# Tuning a minibinder for a Burkholderiales host attachment protein

Our target was a host attachment protein from Burkholderiales, or possibly one domain of it: MKPDLILVANAANARLYAHSTRERGLLMLDTLQAPESRLHSHELDTGPIGHERSDSRPGGVMLAPRMDAQHKRQLAFARQLAQRIDTALQTHAYGDVVLFAACPFLGKVKNALGADARKALRDAVPLDLTHFDGDELWHRVNNALRPGVGSAG

Our starting binder had 63 residues: SVLEQLRRAKGFIAGMDRKDGRAVFRAFIADYRRMVSRAERRRFRRPYRRFERDVERLLARLQ

This is the structural model for those sequences.
Amino acid sequence: MKPDLILVANAANARLYAHSTRERGLLMLDTLQAPESRLHSHELDTGPIGHERSDSRPGGVMLAPRMDAQHKRQLAFARQLAQRIDTALQTHAYGDVVLFAACPFLGKVKNALGADARKALRDAVPLDLTHFDGDELWHRVNNALRPGVGSAG
Amino acid sequence: SVLEQLRRAKGFIAGMDRKDGRAVFRAFIADYRRMVSRAERRRFRRPYRRFERDVERLLARLQ
Repeated sequence: MKPDLILVANAANARLYAHSTRERGLLMLDTLQAPESRLHSHELDTGPIGHERSDSRPGGVMLAPRMDAQHKRQLAFARQLAQRIDTALQTHAYGDVVLFAACPFLGKVKNALGADARKALRDAVPLDLTHFDGDELWHRVNNALRPGVGSAG
Repeated sequence: SVLEQLRRAKGFIAGMDRKDGRAVFRAFIADYRRMVSRAERRRFRRPYRRFERDVERLLARLQ
């Protein structure tokens, strides 16, 4: 029986694990970080300041350029995560995929999955578990995957 | 830690059939070489070689 792939992510950091019901703990397969080179800084205010033909036209841009830059960065990271999942699945060592991330980033990762990863996607859970590791993370993953956890209430 | 990762990987493989265990073993080796620095791989060379031998023995007994 093949272990499952578990992605634990937020918009900045992710860890990929193997999980099996027959083995205690999670086996870490990879750690990934979003590229910081696309973050704004006052000096690295790229395009807009390079747009200084406006000397001081800061008000010329609206919300869209701001949302675009952050959105593009998160989308690039989501694609990176999706590619890593595809690479893992290509080894044929893993069965299903489970995603843990808060919305809206979870949606970006789901939308970036390739066909094989979509077919293997067992669940997408809207929880940011990146603050946990070791046995605590293992318990939270197991609790989130148990079918009867919520049905008792 | 490197030692904990090696122990956990062996545990995962021990609970699988031979085909799946071999696939996880190969995947783990590739990921280990990427995630663990060259200096740390050199530092943990003996435990890593023991891990490889133990997994090969496990796989030979599976199936």

Every structure and binding outcome here was a computed estimate, and none was measured.

The site on the target combined strand residues Ala18 and Leu27 to Thr31, loops around Pro3, Glu23 and Tyr94, and a helix bearing Arg84 and Thr91. The binder met it with two helices and the loop between them. Each round made changes to the reference, meaning the best binder so far, beginning with the starting design.

## Round 1: Gly15 to Ala, Ala23 to Ser, Val24 to Arg

Changing Gly15 to Ala, Ala23 to Ser and Val24 to Arg made the binder far inferior to the reference in predicted binding. Gly15, in the first helix, had grazed target Arg22. In the second, Ala23 and Val24 had rested on target Ala93, with Val24 also reaching Pro3. The variant could not be placed reliably. Arginine may have suited that nonpolar patch poorly, though its effect was not isolated.

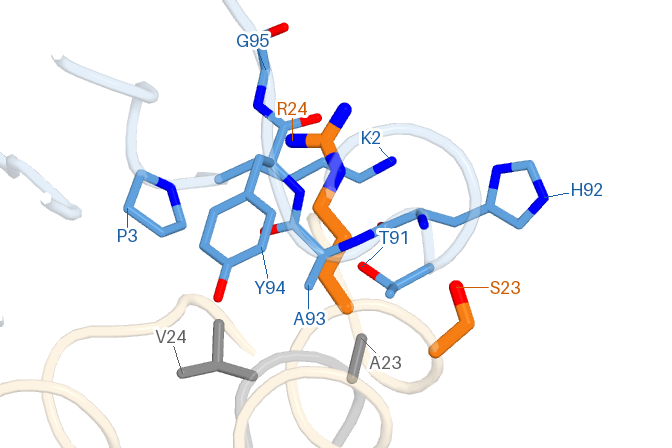
Val24 to Arg and Ala23 to Ser, overlaid on the reference pose near target Pro3 and Ala93, with old side chains gray, new ones orange and target residues blue. Each close-up shows one of several predicted models, with close polar atoms joined by dashes; the discussion ignores those that don't recur across predictions.

## Round 2: Phe12 to Tyr, Asp20 to Glu, Ala23 to Val

Phe12 to Tyr, Asp20 to Glu and Ala23 to Val appeared to impair modelled binding. Phe12, in the first helix, had covered target Pro3, Ala18, His19, Ser20, Glu23 and Leu27, while Asp20, in the second, had touched target Lys2. Each side chain grew, so crowding was plausible, but the new arrangement was uncertain.

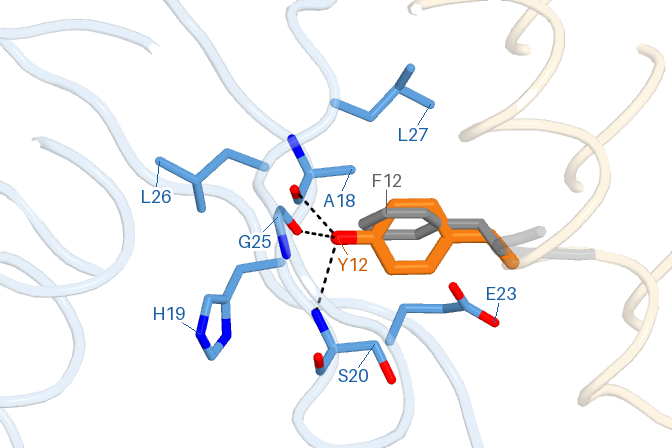
Phe12 to Tyr near target Ala18, Ser20 and Leu27.

## Round 3: Asp20 to Glu

With Asp20 to Glu alone, predicted binding went down. Glutamate kept the negative charge that had sat beside target Lys2 and added a methylene group. Charge alone was apparently insufficient, though no dependable geometry emerged to show why.

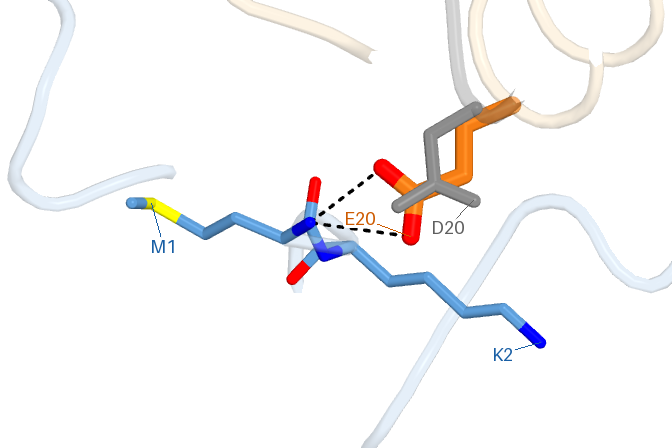
Asp20 to Glu beside target Met1 and Lys2.

## Round 4: Arg8 to Tyr, Phe12 to Ala, Arg34 to Pro

There was reason to expect that Arg8 to Tyr, Phe12 to Ala and Arg34 to Pro made binding weaker. Arg8, in the first helix, had touched target Gly25 and hydrogen-bonded to the backbone of Leu26. Arg34, in the second, had formed a salt bridge with target Asp30. The new contacts were unclear, but alanine removed a broad nonpolar surface and proline could have distorted the helix.

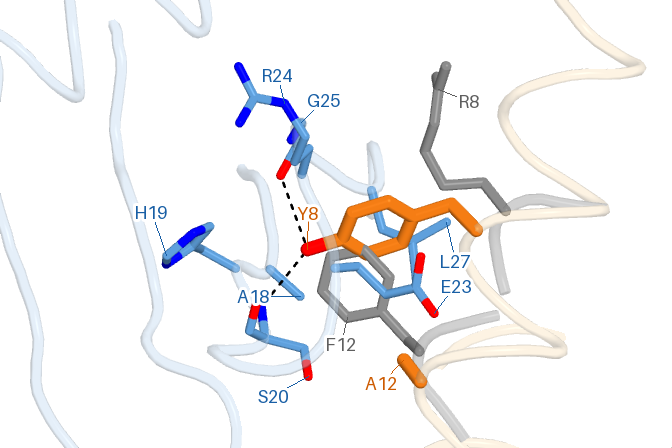
Arg8 to Tyr and Phe12 to Ala near target Ala18, Gly25 and Leu27.

## Round 5: Ala9 to Val, Phe12 to His, Ala23 to Ser

In computed binding, Ala9 to Val, Phe12 to His and Ala23 to Ser left the binder far below the reference. Ala9, in the first helix, had shared target Leu27 with Phe12. Added bulk there, or added polarity at the other two positions, might have been responsible, but the complex was too uncertain to tell.

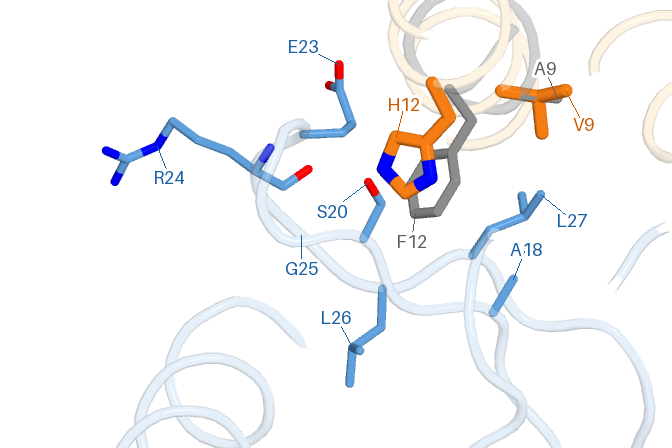
Phe12 to His and Ala9 to Val, overlaid on the reference pose near target Ala18 and Leu27.

## Round 6: Asp17 to Asn

Asp17 to Asn appeared to have essentially no effect on predicted binding. Neither residue made lasting contact with the target from this binder loop, which probably explained why the charge mattered little. The reference kept aspartate.

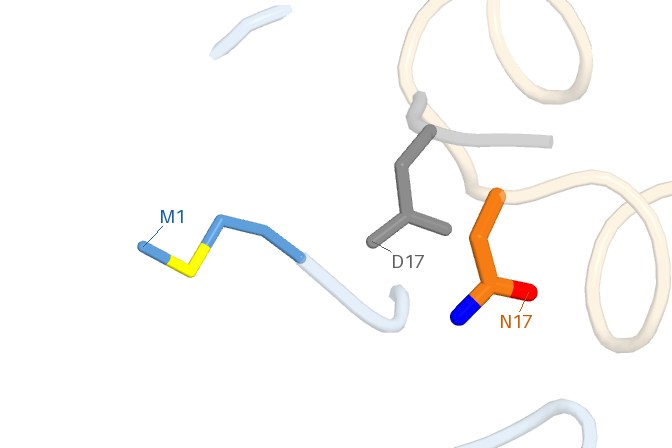
Asp17 to Asn, shown with target Met1.

## Round 7: Phe12 to Trp

With Phe12 to Trp, modelled binding went sharply down. This single change showed that binder position 12 was sensitive. No trustworthy placement emerged, but the larger double ring may not have fitted between target Pro3, Ala18 and Leu27.

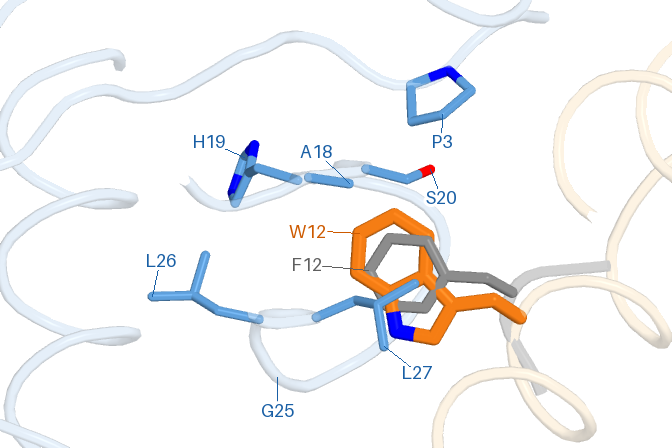
Phe12 to Trp among target Pro3, Ala18 and Leu27.

## Round 8: Asp31 to Asn

Asp31 to Asn was expected to make binding neither stronger nor weaker. This second-helix residue gave up its salt bridge with target Arg84 and settled against target Leu29. The bridge seemed dispensable, or the new contact compensated for it. The change was not kept.

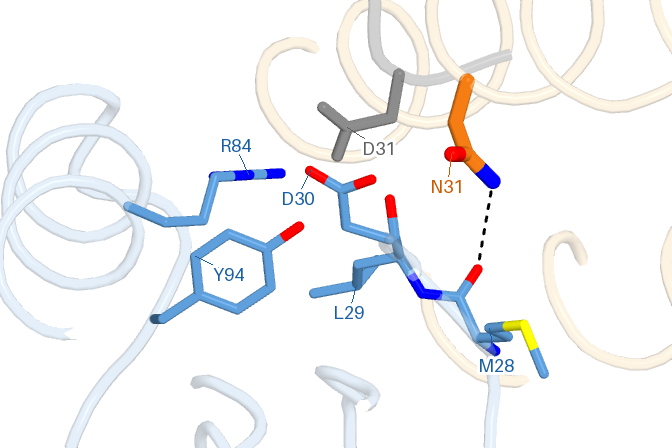
Asp31 to Asn near target Leu29 and Arg84.

## Round 9: Met16 to Lys, Ala23 to Gly

Met16 to Lys and Ala23 to Gly made the binder far inferior in predicted binding. Met16 had reached from the binder's loop onto target Pro3. Lysine brought charge to that nonpolar contact, while glycine removed the methyl facing target Ala93 and may have loosened the helix. Either could have hurt, and the variant's position remained unresolved.

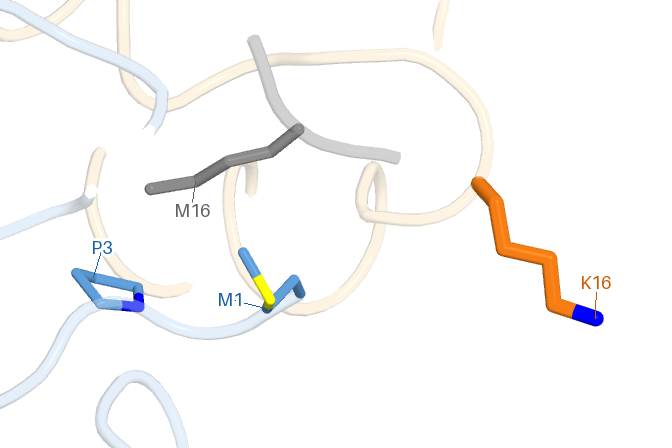
Met16 to Lys, overlaid on the reference pose beside target Met1 and Pro3.

## Round 10: Arg8 to Tyr, Gly11 to His

Arg8 to Tyr and Gly11 to His appeared to impair computed binding. Gly11, in the first helix, had only brushed target Glu23. Two new rings might have crowded that target loop, although there was no reliable structure to confirm it.

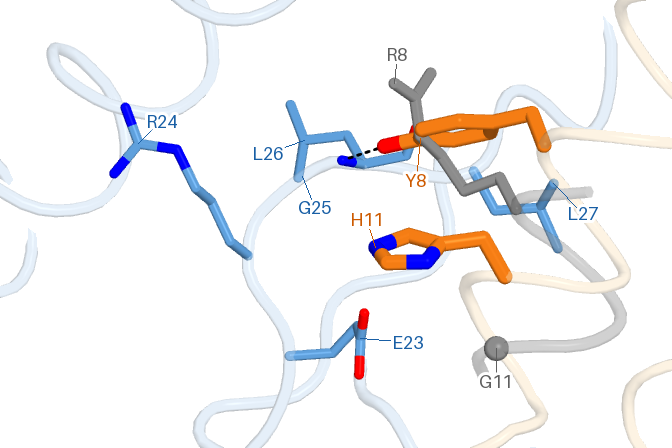
Arg8 to Tyr and Gly11 to His along target Glu23 to Leu27.

## Round 11: Arg8 to Lys, Met16 to Tyr, Asp20 to Glu

With Arg8 to Lys, Met16 to Tyr and Asp20 to Glu, predicted binding fell steeply. The old residues had met target Gly25, Pro3 and Lys2, respectively, and the new contacts could not be established. Glutamate alone had cost less, suggesting that the shorter lysine or the bulkier tyrosine added to the loss.

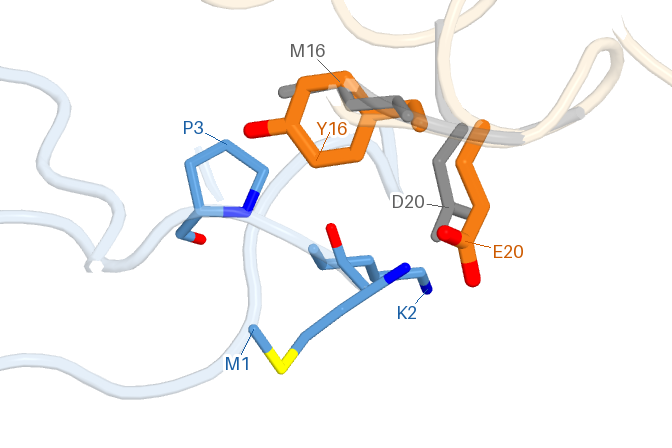
Met16 to Tyr and Asp20 to Glu, overlaid on the reference pose near target Lys2 and Pro3.

## Round 12: Phe12 to Leu, Arg34 to Thr

There was reason to expect that Phe12 to Leu and Arg34 to Thr weakened binding. Leucine stayed nonpolar but lost the ring, while threonine, a poorer helix former, could not make the salt bridge with target Asp30. The variant's placement was doubtful, and neither change could be singled out.

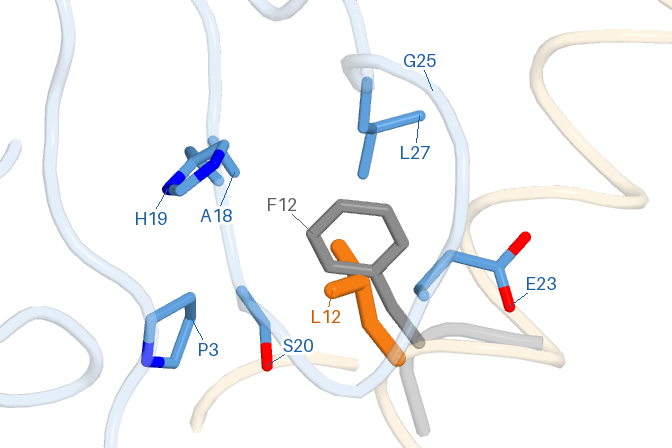
Phe12 to Leu among target Pro3, Ala18 and Leu27.

## Round 13: Arg8 to Met, Ala9 to Glu, Asp20 to Leu

In modelled binding, Arg8 to Met, Ala9 to Glu and Asp20 to Leu made the binder far inferior to the reference, still the starting design. No clear binding mode emerged. Putting a charge near target Leu27 and removing one near target Lys2 were both plausible costs.

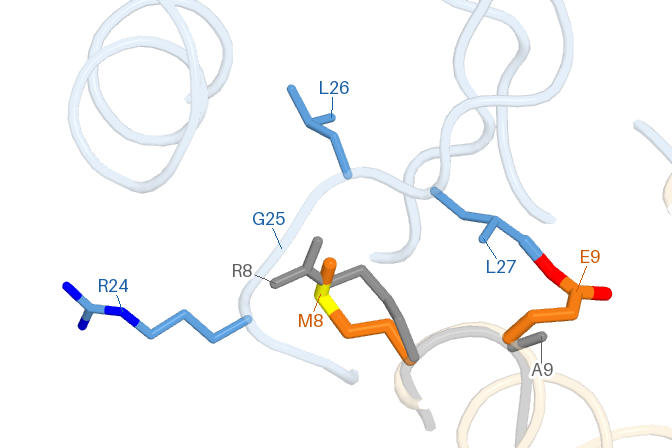
Arg8 to Met and Ala9 to Glu near target Gly25, Leu26 and Leu27.

## Round 14: Phe12 to Ile, Met35 to Leu

Phe12 to Ile and Met35 to Leu appeared to improve predicted binding, and both entered the reference. Ile12 kept target Pro3, Glu23 and Leu27 while releasing Ala18, His19 and Ser20. Leu35, in the second helix, lay against target Met28, Leu29 and Asp30, as methionine had. Binder Arg8 also gained contact with target Glu23.

Compact, branched side chains may have let the helices seat better, even with a smaller footprint at position 12. Neither change was tested alone, so the credit belonged to the pair.

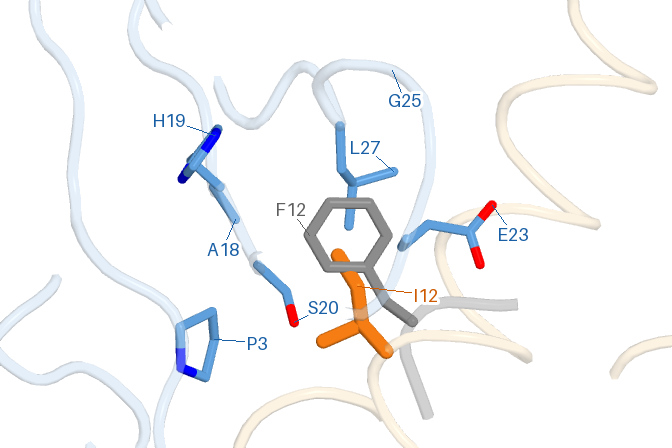
Phe12 to Ile among target Pro3, Glu23 and Leu27.

## Round 15: Arg8 to Leu, Val24 to Phe, Asp31 to Ala

With Arg8 to Leu, Val24 to Phe and Asp31 to Ala, computed binding went up greatly, and all three were carried forward. Leu8 lost arginine's hydrogen bond to the target backbone but lay along target Glu23, Gly25, Leu26 and Leu27. Where Val24 had touched only target Ala93 in the reference, Phe24 also reached Pro3, Ala18, Leu27 and Tyr94. Ala31 kept target Leu29 and dropped the salt bridge with Arg84, while binder Ala9 left target Leu27.

Burying more nonpolar surface probably outweighed the lost polar bonds. The phenyl ring was an attractive explanation, but its share could not be separated.

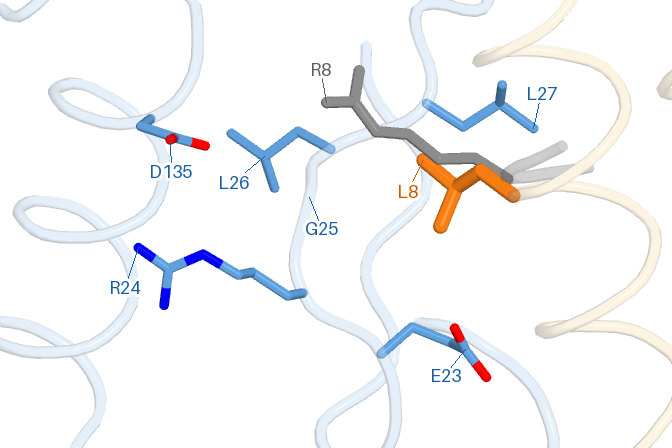
Arg8 to Leu along target Glu23, Gly25, Leu26 and Leu27.

## Round 16: Ile12 to Val, Phe28 to His

Ile12 to Val and Phe28 to His were expected to make binding much weaker. The shorter Val12 retained target Pro3 but lost Glu23 and Leu27. His28, in the second helix, still met target Leu27, now with a more polar ring. Both changes plausibly eroded the nonpolar cover over that leucine. Binder Ala9 regained contact with it, and binder Gln5 formed hydrogen bonds to the target backbone at Leu26 and Met28, but these did not compensate.

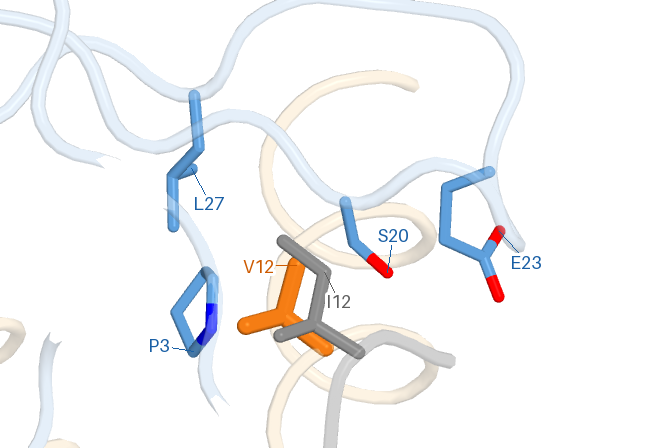
Ile12 to Val near target Pro3, Glu23 and Leu27.

## Round 17: Ala27 to Glu

In predicted binding, Ala27 to Glu made the binder superior to the reference, and it was kept. From the second helix, alanine had scarcely reached target Thr91 and Tyr94. Glutamate lay against both and hydrogen-bonded to Tyr94. This gain belonged to one change, probably because it offered both length and a hydrogen-bond acceptor.

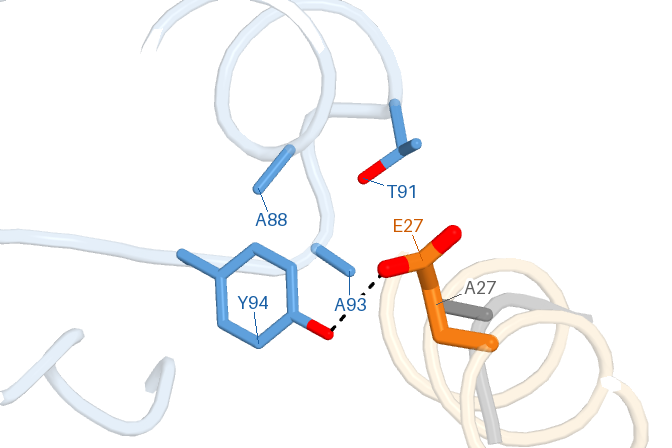
Ala27 to Glu beside target Thr91 and Tyr94.

## Round 18: Asp20 to Tyr, Glu27 to Asp, Ala31 to Phe

Asp20 to Tyr, Glu27 to Asp and Ala31 to Phe appeared to impair modelled binding severely. Tyr20 kept target Lys2 and added His92. Asp27 kept the hydrogen bond to target Tyr94 and paired with Arg84, but no longer nestled against Thr91 and Tyr94. Phe31 spread from target Leu29 across Met28 to Thr31.

Elsewhere, binder Gln5 and Ala9 gained the same contacts as in round 16, but Met16 lost target Lys2, and Ala23 and Phe24 lost target Ala93. The new rings may have levered the second helix from its seat, so the added contacts came at a price.

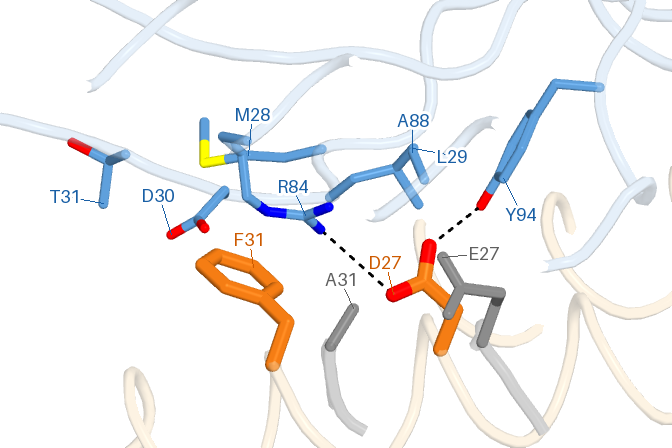
Glu27 to Asp and Ala31 to Phe near target Leu29, Arg84 and Tyr94.

## Round 19: Gly11 to Ala

With Gly11 to Ala, predicted binding stayed about level. The added methyl turned a glancing approach to target Glu23 into a contact, perhaps too peripheral to matter. The reference kept glycine.

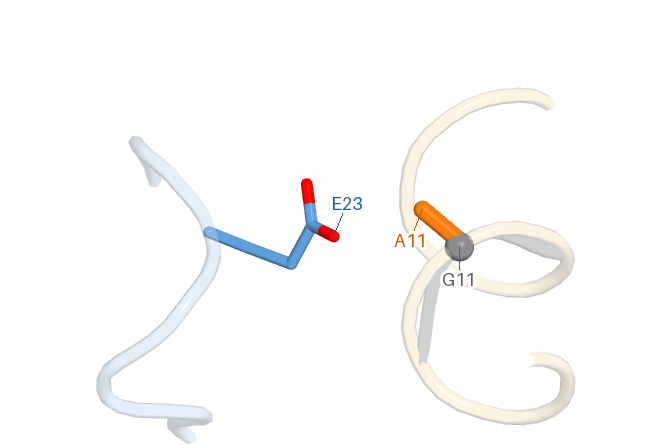
Gly11 to Ala beside target Glu23.

## The resulting design and what the target wanted

The best design overall came from round 17: SVLEQLRLAKGIIAGMDRKDGRAFFREFIAAYRRLVSRAERRRFRRPYRRFERDVERLLARLQ

It carried Arg8 to Leu, Phe12 to Ile, Val24 to Phe, Ala27 to Glu, Asp31 to Ala and Met35 to Leu. Its predicted binding was far better than the starting design's, and its interface was modelled with confidence.

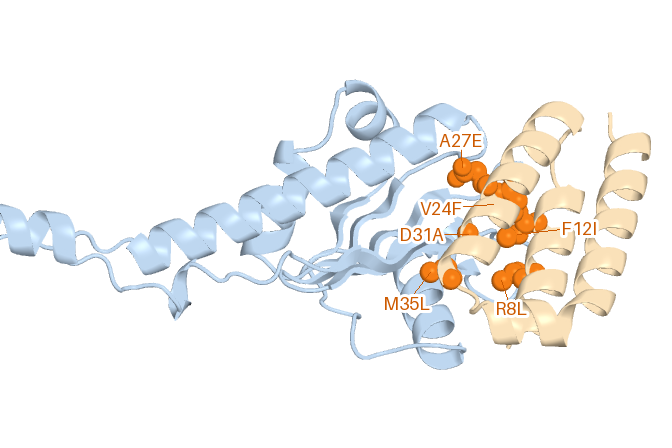
The final complex, with the target pale blue, the binder pale orange and side chains that differ from the start as orange spheres.

The predictions favored a nonpolar core, with binder Leu8, Ile12, Phe24 and Phe28 around target Leu27, and Ile12, Met16 and Phe24 over target Pro3. That meant branched aliphatic side chains at binder positions 8 and 12, and nonpolar rings at 24 and 28. Beside them, small Ala23 fitted target Ala93, while Ala31 and Leu35 covered target Leu29.

At the rim, they favored binder Glu27 against target Thr91 and Tyr94, and retained Asp20 by target Lys2 and Arg34 by target Asp30. A salt bridge to target Arg84 seemed optional.

The clearest things to avoid in the binder were tryptophan at 12 and glutamate at 20, each of which lowered predicted binding alone. Less certainly, the combined changes argued against polar or charged residues in the core, trimming Ile12, and bulky rings at 20 and 31.